Q: The target is a WYL domain-containing protein from Gammaproteobacteria: MSGILHALKHKQRIDVGYASVSNPEFESRIISPHNLVFDGARWHVRAYCEKNRDFRDFVLTRFNGECEIEGPAKYDQQNDTLWQTQLVVSIEPDPRLTANKAKIIALDHQMHQQPNGHYKRNLKVRATLLLYLLKQLRVDSYQANPEAQQIILSPDCLASLQPYMP

The starting binder is a nanobody, numbered sequentially: QVQLVESGGGSVQAGGSLRLSCAASGVLSNVKQLGWFRQAPGKQREFVAAIDIDDGSTYYADSVKGRFTITRDNAKNTMYLQMDSLKPEDTAVYYCNARVALLRNVPFDYWGQGTQVTVSS

A model of the two together, with the target as the first chain:
């Protein structure tokens, strides 16, 4: 933990022991951390991984505690294309709600009333963080009841977001 | 992608009936709910009726309960809205709607282009 935070602060390349559900044995990885990310449940470090030759999120609890500094990081957040890509997530009250209920949901989510009377809020998010934001907004699951769903993605943002959704 | 095409709109006198149709095409496997909305001139679009794909449950706005009936023909991928006892305040453009869940998770709405219903007194 502290070695990873140190490397993040000082932009260092580190050799760590990491395991995952798909590879449950700890193995050595050389990574260059650049940010911490909270997904709503667990902390991740976003880092360049030399094994994957790409950036990925690593669950902090899955490191074994071994950490050796291997020199300065060669890759940082400026090299992370998905981190640098900004997306607009547009939310609105579920259109199945009555007007009075939609007003309450709009207040809960700090939405702005448009000239046509509809409520909307635009949120900027890094592409790599998109799915975490959708989960926090509860638009990562379908609910048949509009009072349970409350909000939905505006249709006008669907095309731009879809390439970054599983 | 889901494409929706409405038909069956028209003019009718108060107390009359119309039946709207919505033909759905494209990738339909992720559609969770089909429905109807309407928009009168100068007003916001409002919910009218919906039908769940998996169990056939129906939902109606209070203003249309007992007068409108939503049904579905699975073989033709077509949804219907039977509108009885029509009133001048039912005058609107009626839109077909499909709510899909991508990977069963994220809900998105697809909309048709609308069909005009005019009810004269």
């Amino acid at each position: 933990m502290s070695g990873i935070l140190h490397a993040l602060k000082h932009k260092q390349r580190i050799d760590v022991g990491y395991a995952s559900v798909s590879n449950p044995e700890f193995e050595s990885r050389i990574i260059s951390p650049h940010n911490l990310v909270f997904d709503g449940a667990r902390w991740h470090v976003r880092a360049y991984c030399e094994k994957n030759r790409d950036f990925r999120d690593f669950v902090l609890t899955r490191f074994n505690g071994e950490c050796e500094i291997e020199g300065p990081a060669k890759y940082d957040q400026q090299n992370d294309t998905l981190w640098q890509t900004q997306l607009v997530v547009s939310i609105e009250p579920d259109p199945r709600l009555t007007a009075n209920k939609a007003k309450i949901i709009a207040l809960d989510h700090q939405m702005h009333q448009q000239p046509n009377g509809h409520y909307k809020r635009n949120l900027k998010v890094r592409a790599t963080l998109l799915l975490y934001l959708l989960k926090q907004l509860r638009v990562d699951s379908y609910q048949a009841n509009p009072e349970a769903q409350q909000i939905i993605l505006s249709p006008d943002c669907l095309a731009s977001l879809q390439p970054y959704m599983p | 992608q889901v494409q929706l095409v409405e038909s069956g709109g028209g003019s009718v006198q108060a107390g009359g009936s119309l039946r709207l149709s919505c033909a759905a095409s494209g990738v339909l496997s992720n559609v969770k709910q089909l429905g109807w909305f309407r928009q009168a001139p100068g007003k916001q679009r409002e919910f009218v009726a919906a039908i769940d794909i998996d169990d056939g449950s129906t939902y109606y706005a209070d203003s249309v309960k007992g007068r409108f009936t939503i049904t579905r023909d699975n073989a033709k991928n077509t949804m219907y809205l039977q509108m009885d006892s029509l009133k001048p305040e039912d005058t609107a453009v009626y839109y077909c709607n499909a709510r899909v869940a991508l990977l069963r998770n994220v809900p998105f709405d697809y909309w048709g282009q609308g069909t005009q219903v005019t009810v004269s007194s």

A: All structures and binding outcomes here are computed predictions, not measurements.

Q: What does L103F do in the binder's CDR3?

A: The modelled interaction gets stronger. Leu103 rested against target Pro166, whereas Phe103 lies against target Leu158, Gln162 and Met165. The larger ring probably covers more of this mostly nonpolar patch. This design becomes the template.

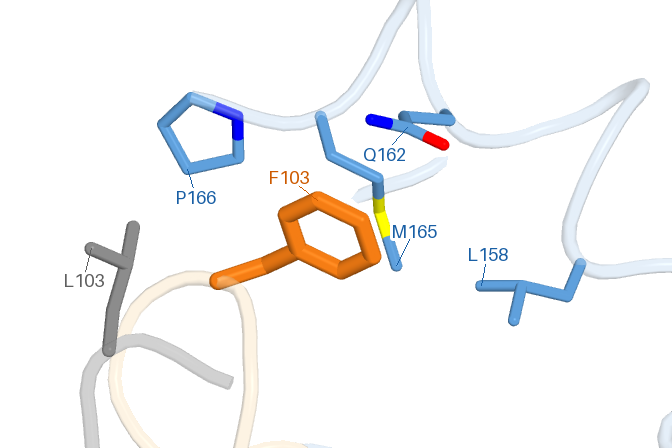
L103F near target Leu158, Gln162, Met165 and Pro166, with the old side chain gray, the new orange and the target blue. Each close-up shows one of several predicted models, with close polar atoms joined by dashes; the text follows the consensus of the predictions, so the two can differ.

Q: And R99K+F108L+D109Y, also in CDR3?

A: The modelled interaction weakens sharply, so the template stays. Arg99 formed a salt bridge with target Asp94 and leaned on target Tyr142, while Phe108 and Asp109 met target Leu153, Leu158 and Ile152. Lysine keeps the charge with less reach, but the variant has no reliable pose to reveal the cause.

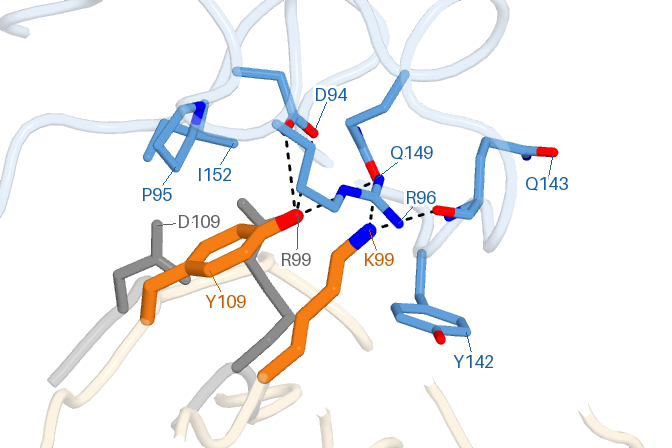
R99K and D109Y near target Asp94, Arg96, Tyr142 and Ile152.

Q: What follows from L102S+F103T+N105Y?

A: A much weaker modelled interaction, and the template is unchanged. Leu102 and Phe103 both covered target Leu158, but their small polar replacements make no lasting contact. Tyr105 reaches target Leu131 and Pro166, giving up Asn105's backbone hydrogen bond with target Tyr142. Lost hydrophobic coverage plausibly contributes.

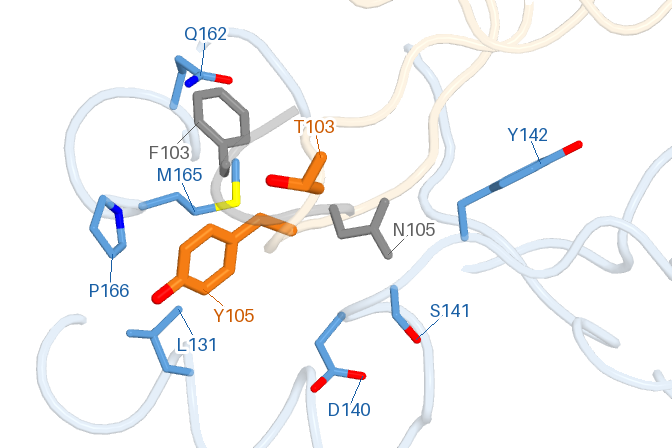
N105Y and F103T near target Leu131, Tyr142, Met165 and Pro166.

Q: How does R104I+N105M+V106F fare?

A: The modelled interaction is far weaker, and these mutations are dropped. The original residues touched target Pro166, Ser141, Tyr142, Asp140 and Met165. All three replacements are hydrophobic, yet no dependable pose emerges, so the contacts cannot explain the loss.

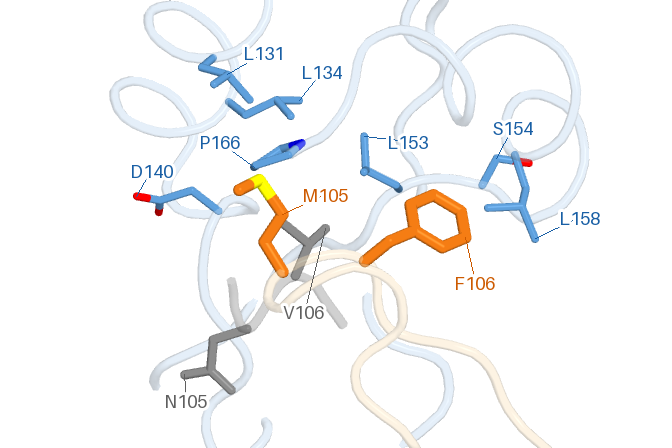
N105M and V106F near target Leu134, Asp140, Leu153 and Leu158.

Q: What about R99H+P107L?

A: It greatly weakens the modelled interaction and is set aside. Histidine is shorter than arginine and mostly neutral, a poor partner for target Asp94. Leucine replaces a rigid proline that sat against target Ser141 and Tyr142. Either could matter, as the pose is uncertain.

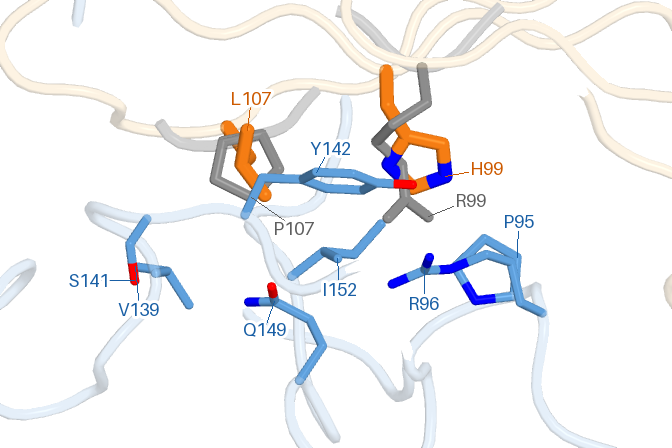
R99H and P107L near target Arg96, Ser141 and Tyr142.

Q: And R99V+F108M?

A: The template stays, because the modelled interaction becomes much weaker. Valine cannot form a salt bridge with target Asp94, and flexible methionine replaces the ring on target Leu153 and Leu158. Without a trustworthy pose, these remain possible reasons.

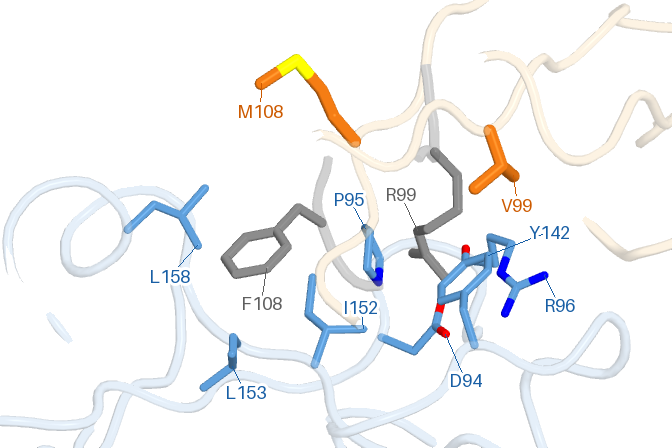
R99V and F108M near target Asp94, Leu153 and Leu158.

Q: What does P107A do alone?

A: The modelled interaction gets weaker, so proline stays. It nestled against target Ser141 and Tyr142, whereas alanine only grazes Tyr142, Ile152 and nearby target residues. Binder Asn105 gains a backbone hydrogen bond with target Ser141, but binder Val106 loses target Met165. Alanine seems too small to fill the space.

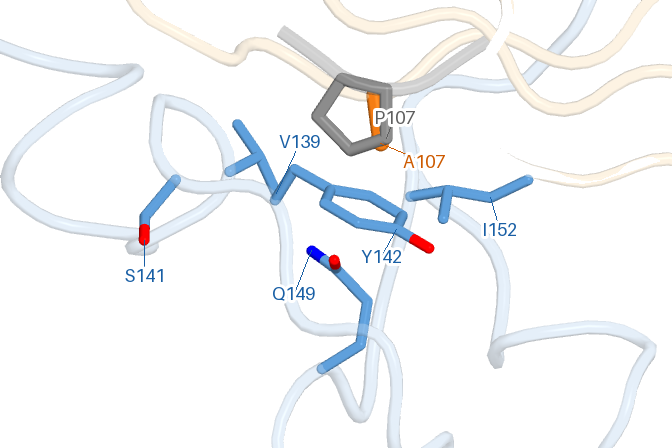
P107A near target Val139, Ser141, Tyr142 and Ile152.

Q: How about R99F+R104K?

A: The modelled interaction weakens greatly, and neither mutation is kept. Phenylalanine removes the charge facing target Asp94, while lysine replaces an arginine lying on target Pro166. The first looks more disruptive chemically, but no credible pose is available to support that.

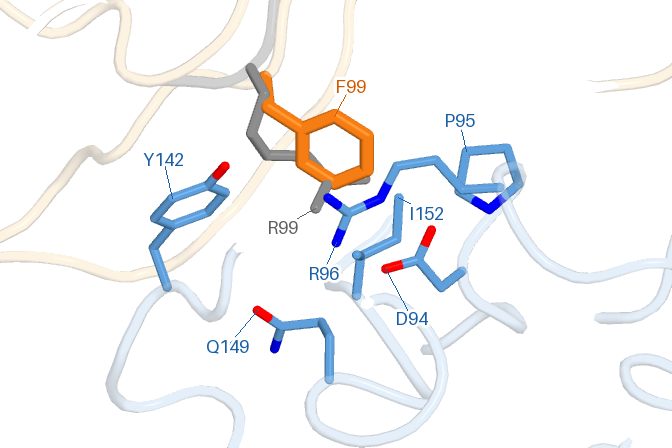
R99F near target Asp94, Arg96 and Tyr142.

Q: What happens with P107V+F108P?

A: A far weaker modelled interaction leaves the template in place. Pro107 touched target Ser141 and Tyr142, and Phe108 covered target Leu153 and Leu158. Proline at 108 removes the aromatic ring and restricts the backbone, which might distort the loop, though the pose is unresolved.

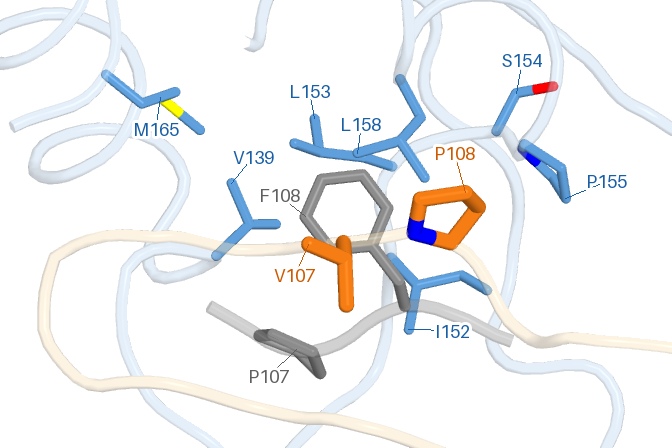
P107V and F108P, overlaid on the template's pose, near target Ile152, Leu153 and Leu158.

Q: And D54S+A101V, in CDR2 and CDR3?

A: This strengthens the modelled interaction and becomes the template. Ala101 only brushed target Tyr142, while Val101 sits against it. Position 54 makes no persistent contact before or after. Binder Gln44 gains target His118, though other contacts go, including binder Asn105's backbone bond with target Tyr142. Better packing is a plausible reason, but neither mutation is isolated.

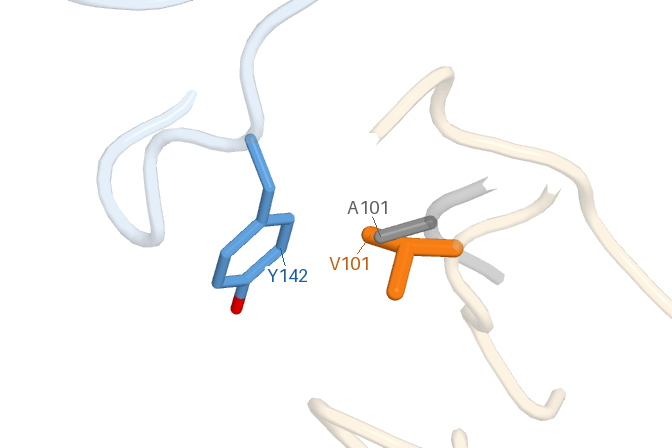
A101V beside target Tyr142.

Q: What comes of Y59S+R99M+P107L?

A: The modelled interaction gets much weaker, so all three are discarded. Tyr59 in CDR2 only skimmed target Ala144. Methionine cannot pair with target Asp94 as Arg99 did, and leucine alters the residue against target Ser141 and Tyr142. The pose is too uncertain to assign a cause.

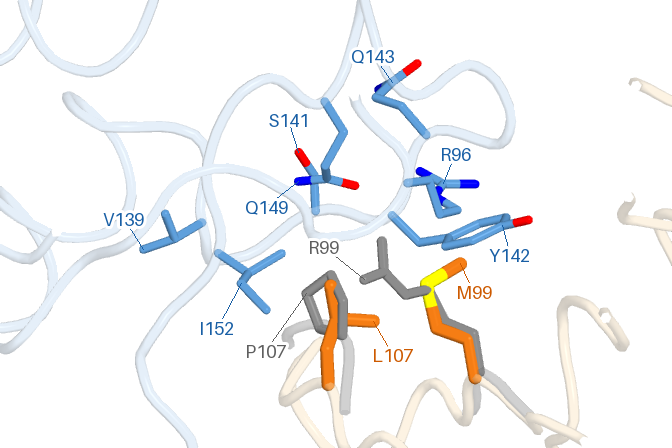
R99M and P107L, overlaid on the template's pose, near target Arg96, Ser141 and Tyr142.

Q: What about K32N+D52N, in CDR1 and CDR2?

A: The modelled interaction is much weaker, and the template holds. Position 32 still lies on target Tyr142, and position 52 still grazes it. Binder Pro107 loses target Ser141, while two contacts return elsewhere. Two charges disappear, but these modest contact changes do not explain so large a loss.

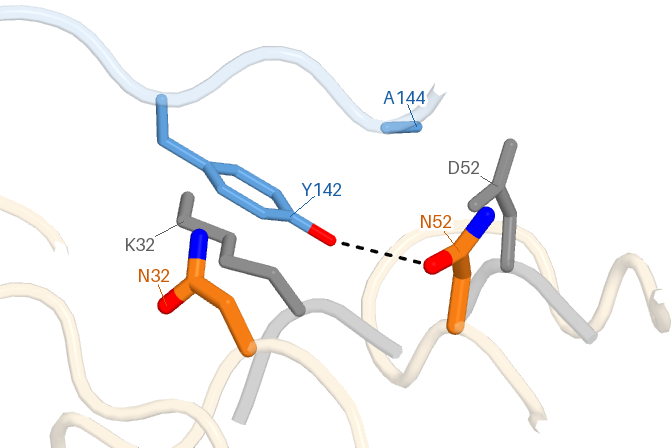
K32N and D52N near target Tyr142 and Ala144.

Q: How does R104F+P107V+F108Y turn out?

A: The modelled interaction grows stronger, making this the template. Arg104 hydrogen-bonded to the backbone of target Pro166. Phe104 instead settles among target Leu131, Leu134, Lys135, Asp140, Met165 and Pro166, a largely nonpolar pocket that should suit a ring. Val107 meets target Tyr142 and Ile152, and Tyr108 retains target Pro155 and Leu158.

Binder Gln33 and Asp52 also gain hydrogen bonds to target Tyr142. Phe104 changes most visibly, but the credit belongs to the set. Since valine is accepted here, Pro108 may have been the trouble in the earlier P107V step.

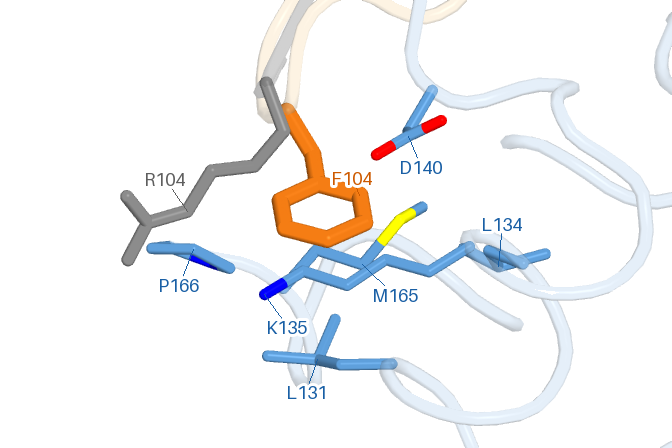
R104F among target Leu131, Leu134, Lys135, Asp140, Met165 and Pro166.

Q: And Q33D+V106F, in CDR1 and CDR3?

A: The modelled interaction weakens markedly, and the pair is dropped. Asp33 forms a salt bridge with target Arg96 but lacks Gln33's bond to the backbone of target Ala144. Phe106 extends from target Leu153 to Leu158 and Met165. Meanwhile, binder Phe104 loses target Lys135 and Asp140, and binder Asp52 loses its bond to target Tyr142. The new contacts may come at their neighbours' expense.

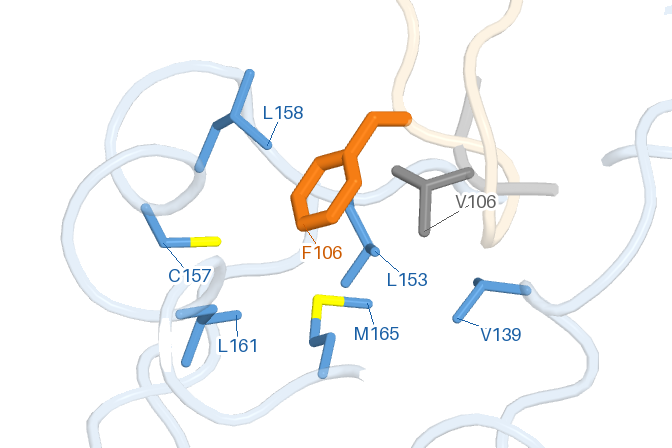
V106F near target Leu153, Leu158 and Met165.

Q: What does D52M+D109L do?

A: It makes the modelled interaction far weaker, so both aspartates stay. Asp52 hydrogen-bonded to target Tyr142, a role methionine fills poorly, and Asp109 lightly touched target Pro95 and Ile152. No convincing pose emerges to separate their effects.

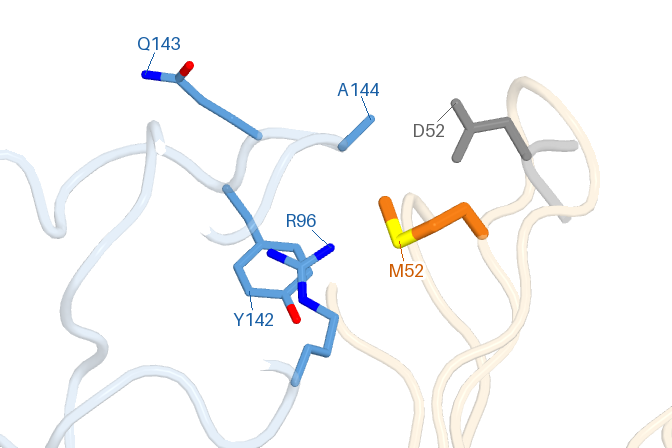
D52M near target Arg96, Tyr142 and Ala144.

Q: What about V101M+V107F?

A: The modelled interaction becomes much weaker, and the valines remain. Met101 loses its hold on target Tyr142, while Phe107 still meets target Tyr142 and Ile152. The binder shifts, gaining contacts with target Val139 and Leu158 but breaking Asp52's hydrogen bond and pulling Phe104 off target Leu131. The added bulk probably fits poorly here.

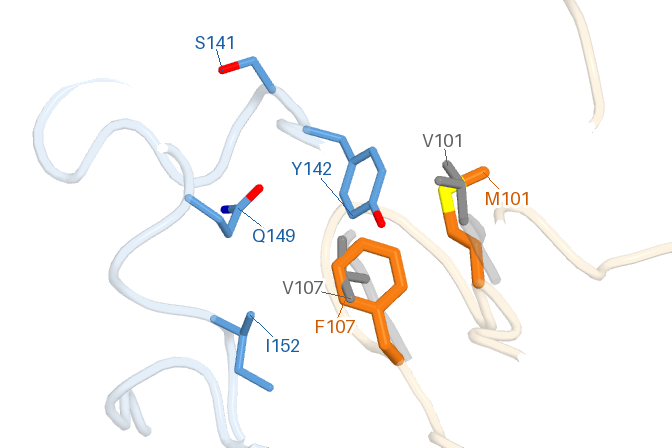
V107F and V101M near target Ser141, Tyr142 and Ile152.

Q: And R99S+F104W?

A: The result is a far weaker modelled interaction, with no change of template. Serine cannot replace the salt bridge to target Asp94, and tryptophan may be too big for Phe104's pocket. Both are inferences, since the pose is unreliable.

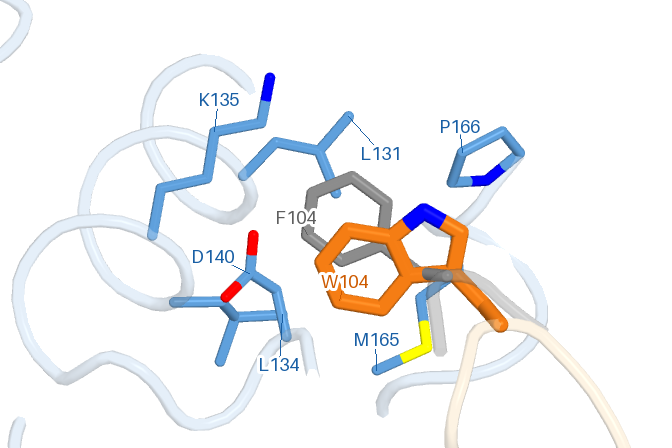
F104W near target Leu131, Leu134, Met165 and Pro166.

Q: What does N105G do?

A: The modelled interaction stays about the same, and the template keeps asparagine. Gly105 makes the same backbone hydrogen bond with target Ser141, suggesting that this side chain adds little.

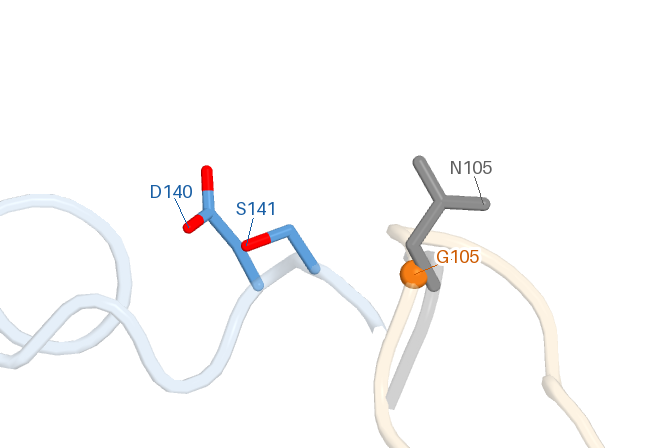
N105G beside target Asp140 and Ser141.

Q: Which design is best overall?

A: The one carrying D54S+A101V+L103F+R104F+P107V+F108Y, with a confident pose and a modelled interaction far stronger than at the start: QVQLVESGGGSVQAGGSLRLSCAASGVLSNVKQLGWFRQAPGKQREFVAAIDISDGSTYYADSVKGRFTITRDNAKNTMYLQMDSLKPEDTAVYYCNARVVLFFNVVYDYWGQGTQVTVSS

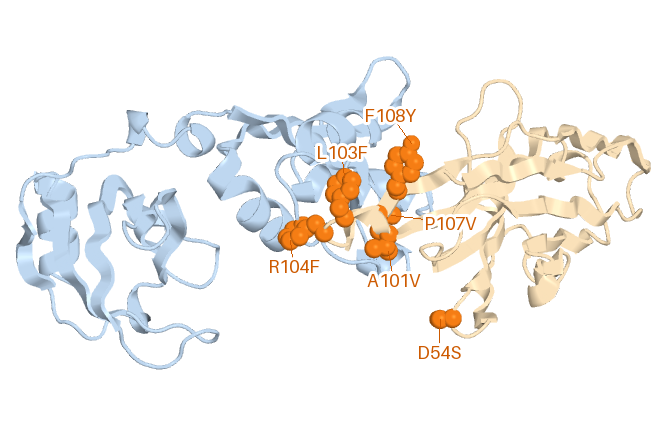
The final complex, with the target pale blue, the binder pale orange and the changed side chains as orange spheres.

Q: What does this target want from a binder?

A: The predictions favor a hydrophobic CDR3 with aromatic rings in particular places: Phe104 in the pocket by target Leu131 and Leu134, Phe103 on target Gln162 and Met165, and Tyr108 on target Pro155 and Leu158. Compact valines suit 101 and 107, beside target Tyr142, and 106, on target Leu153. Position 105 seems to contribute through its backbone.

They also favor keeping the polar contacts: binder Arg99 with target Asp94, and binder Gln33 and Asp52 with target Tyr142. Every variant lacking Arg99 fares far worse, although each carries other mutations too. In the framework, Phe37 and Phe47 rest on target Arg96, and Gln44 bonds to target Asn116 and His118.

The predictions disfavor alanine at 107 and, on evidence from combined mutations only, bulkier residues at 101, 106 and 107, small polar ones at 102 and 103, proline at 108 and replacing Asp52.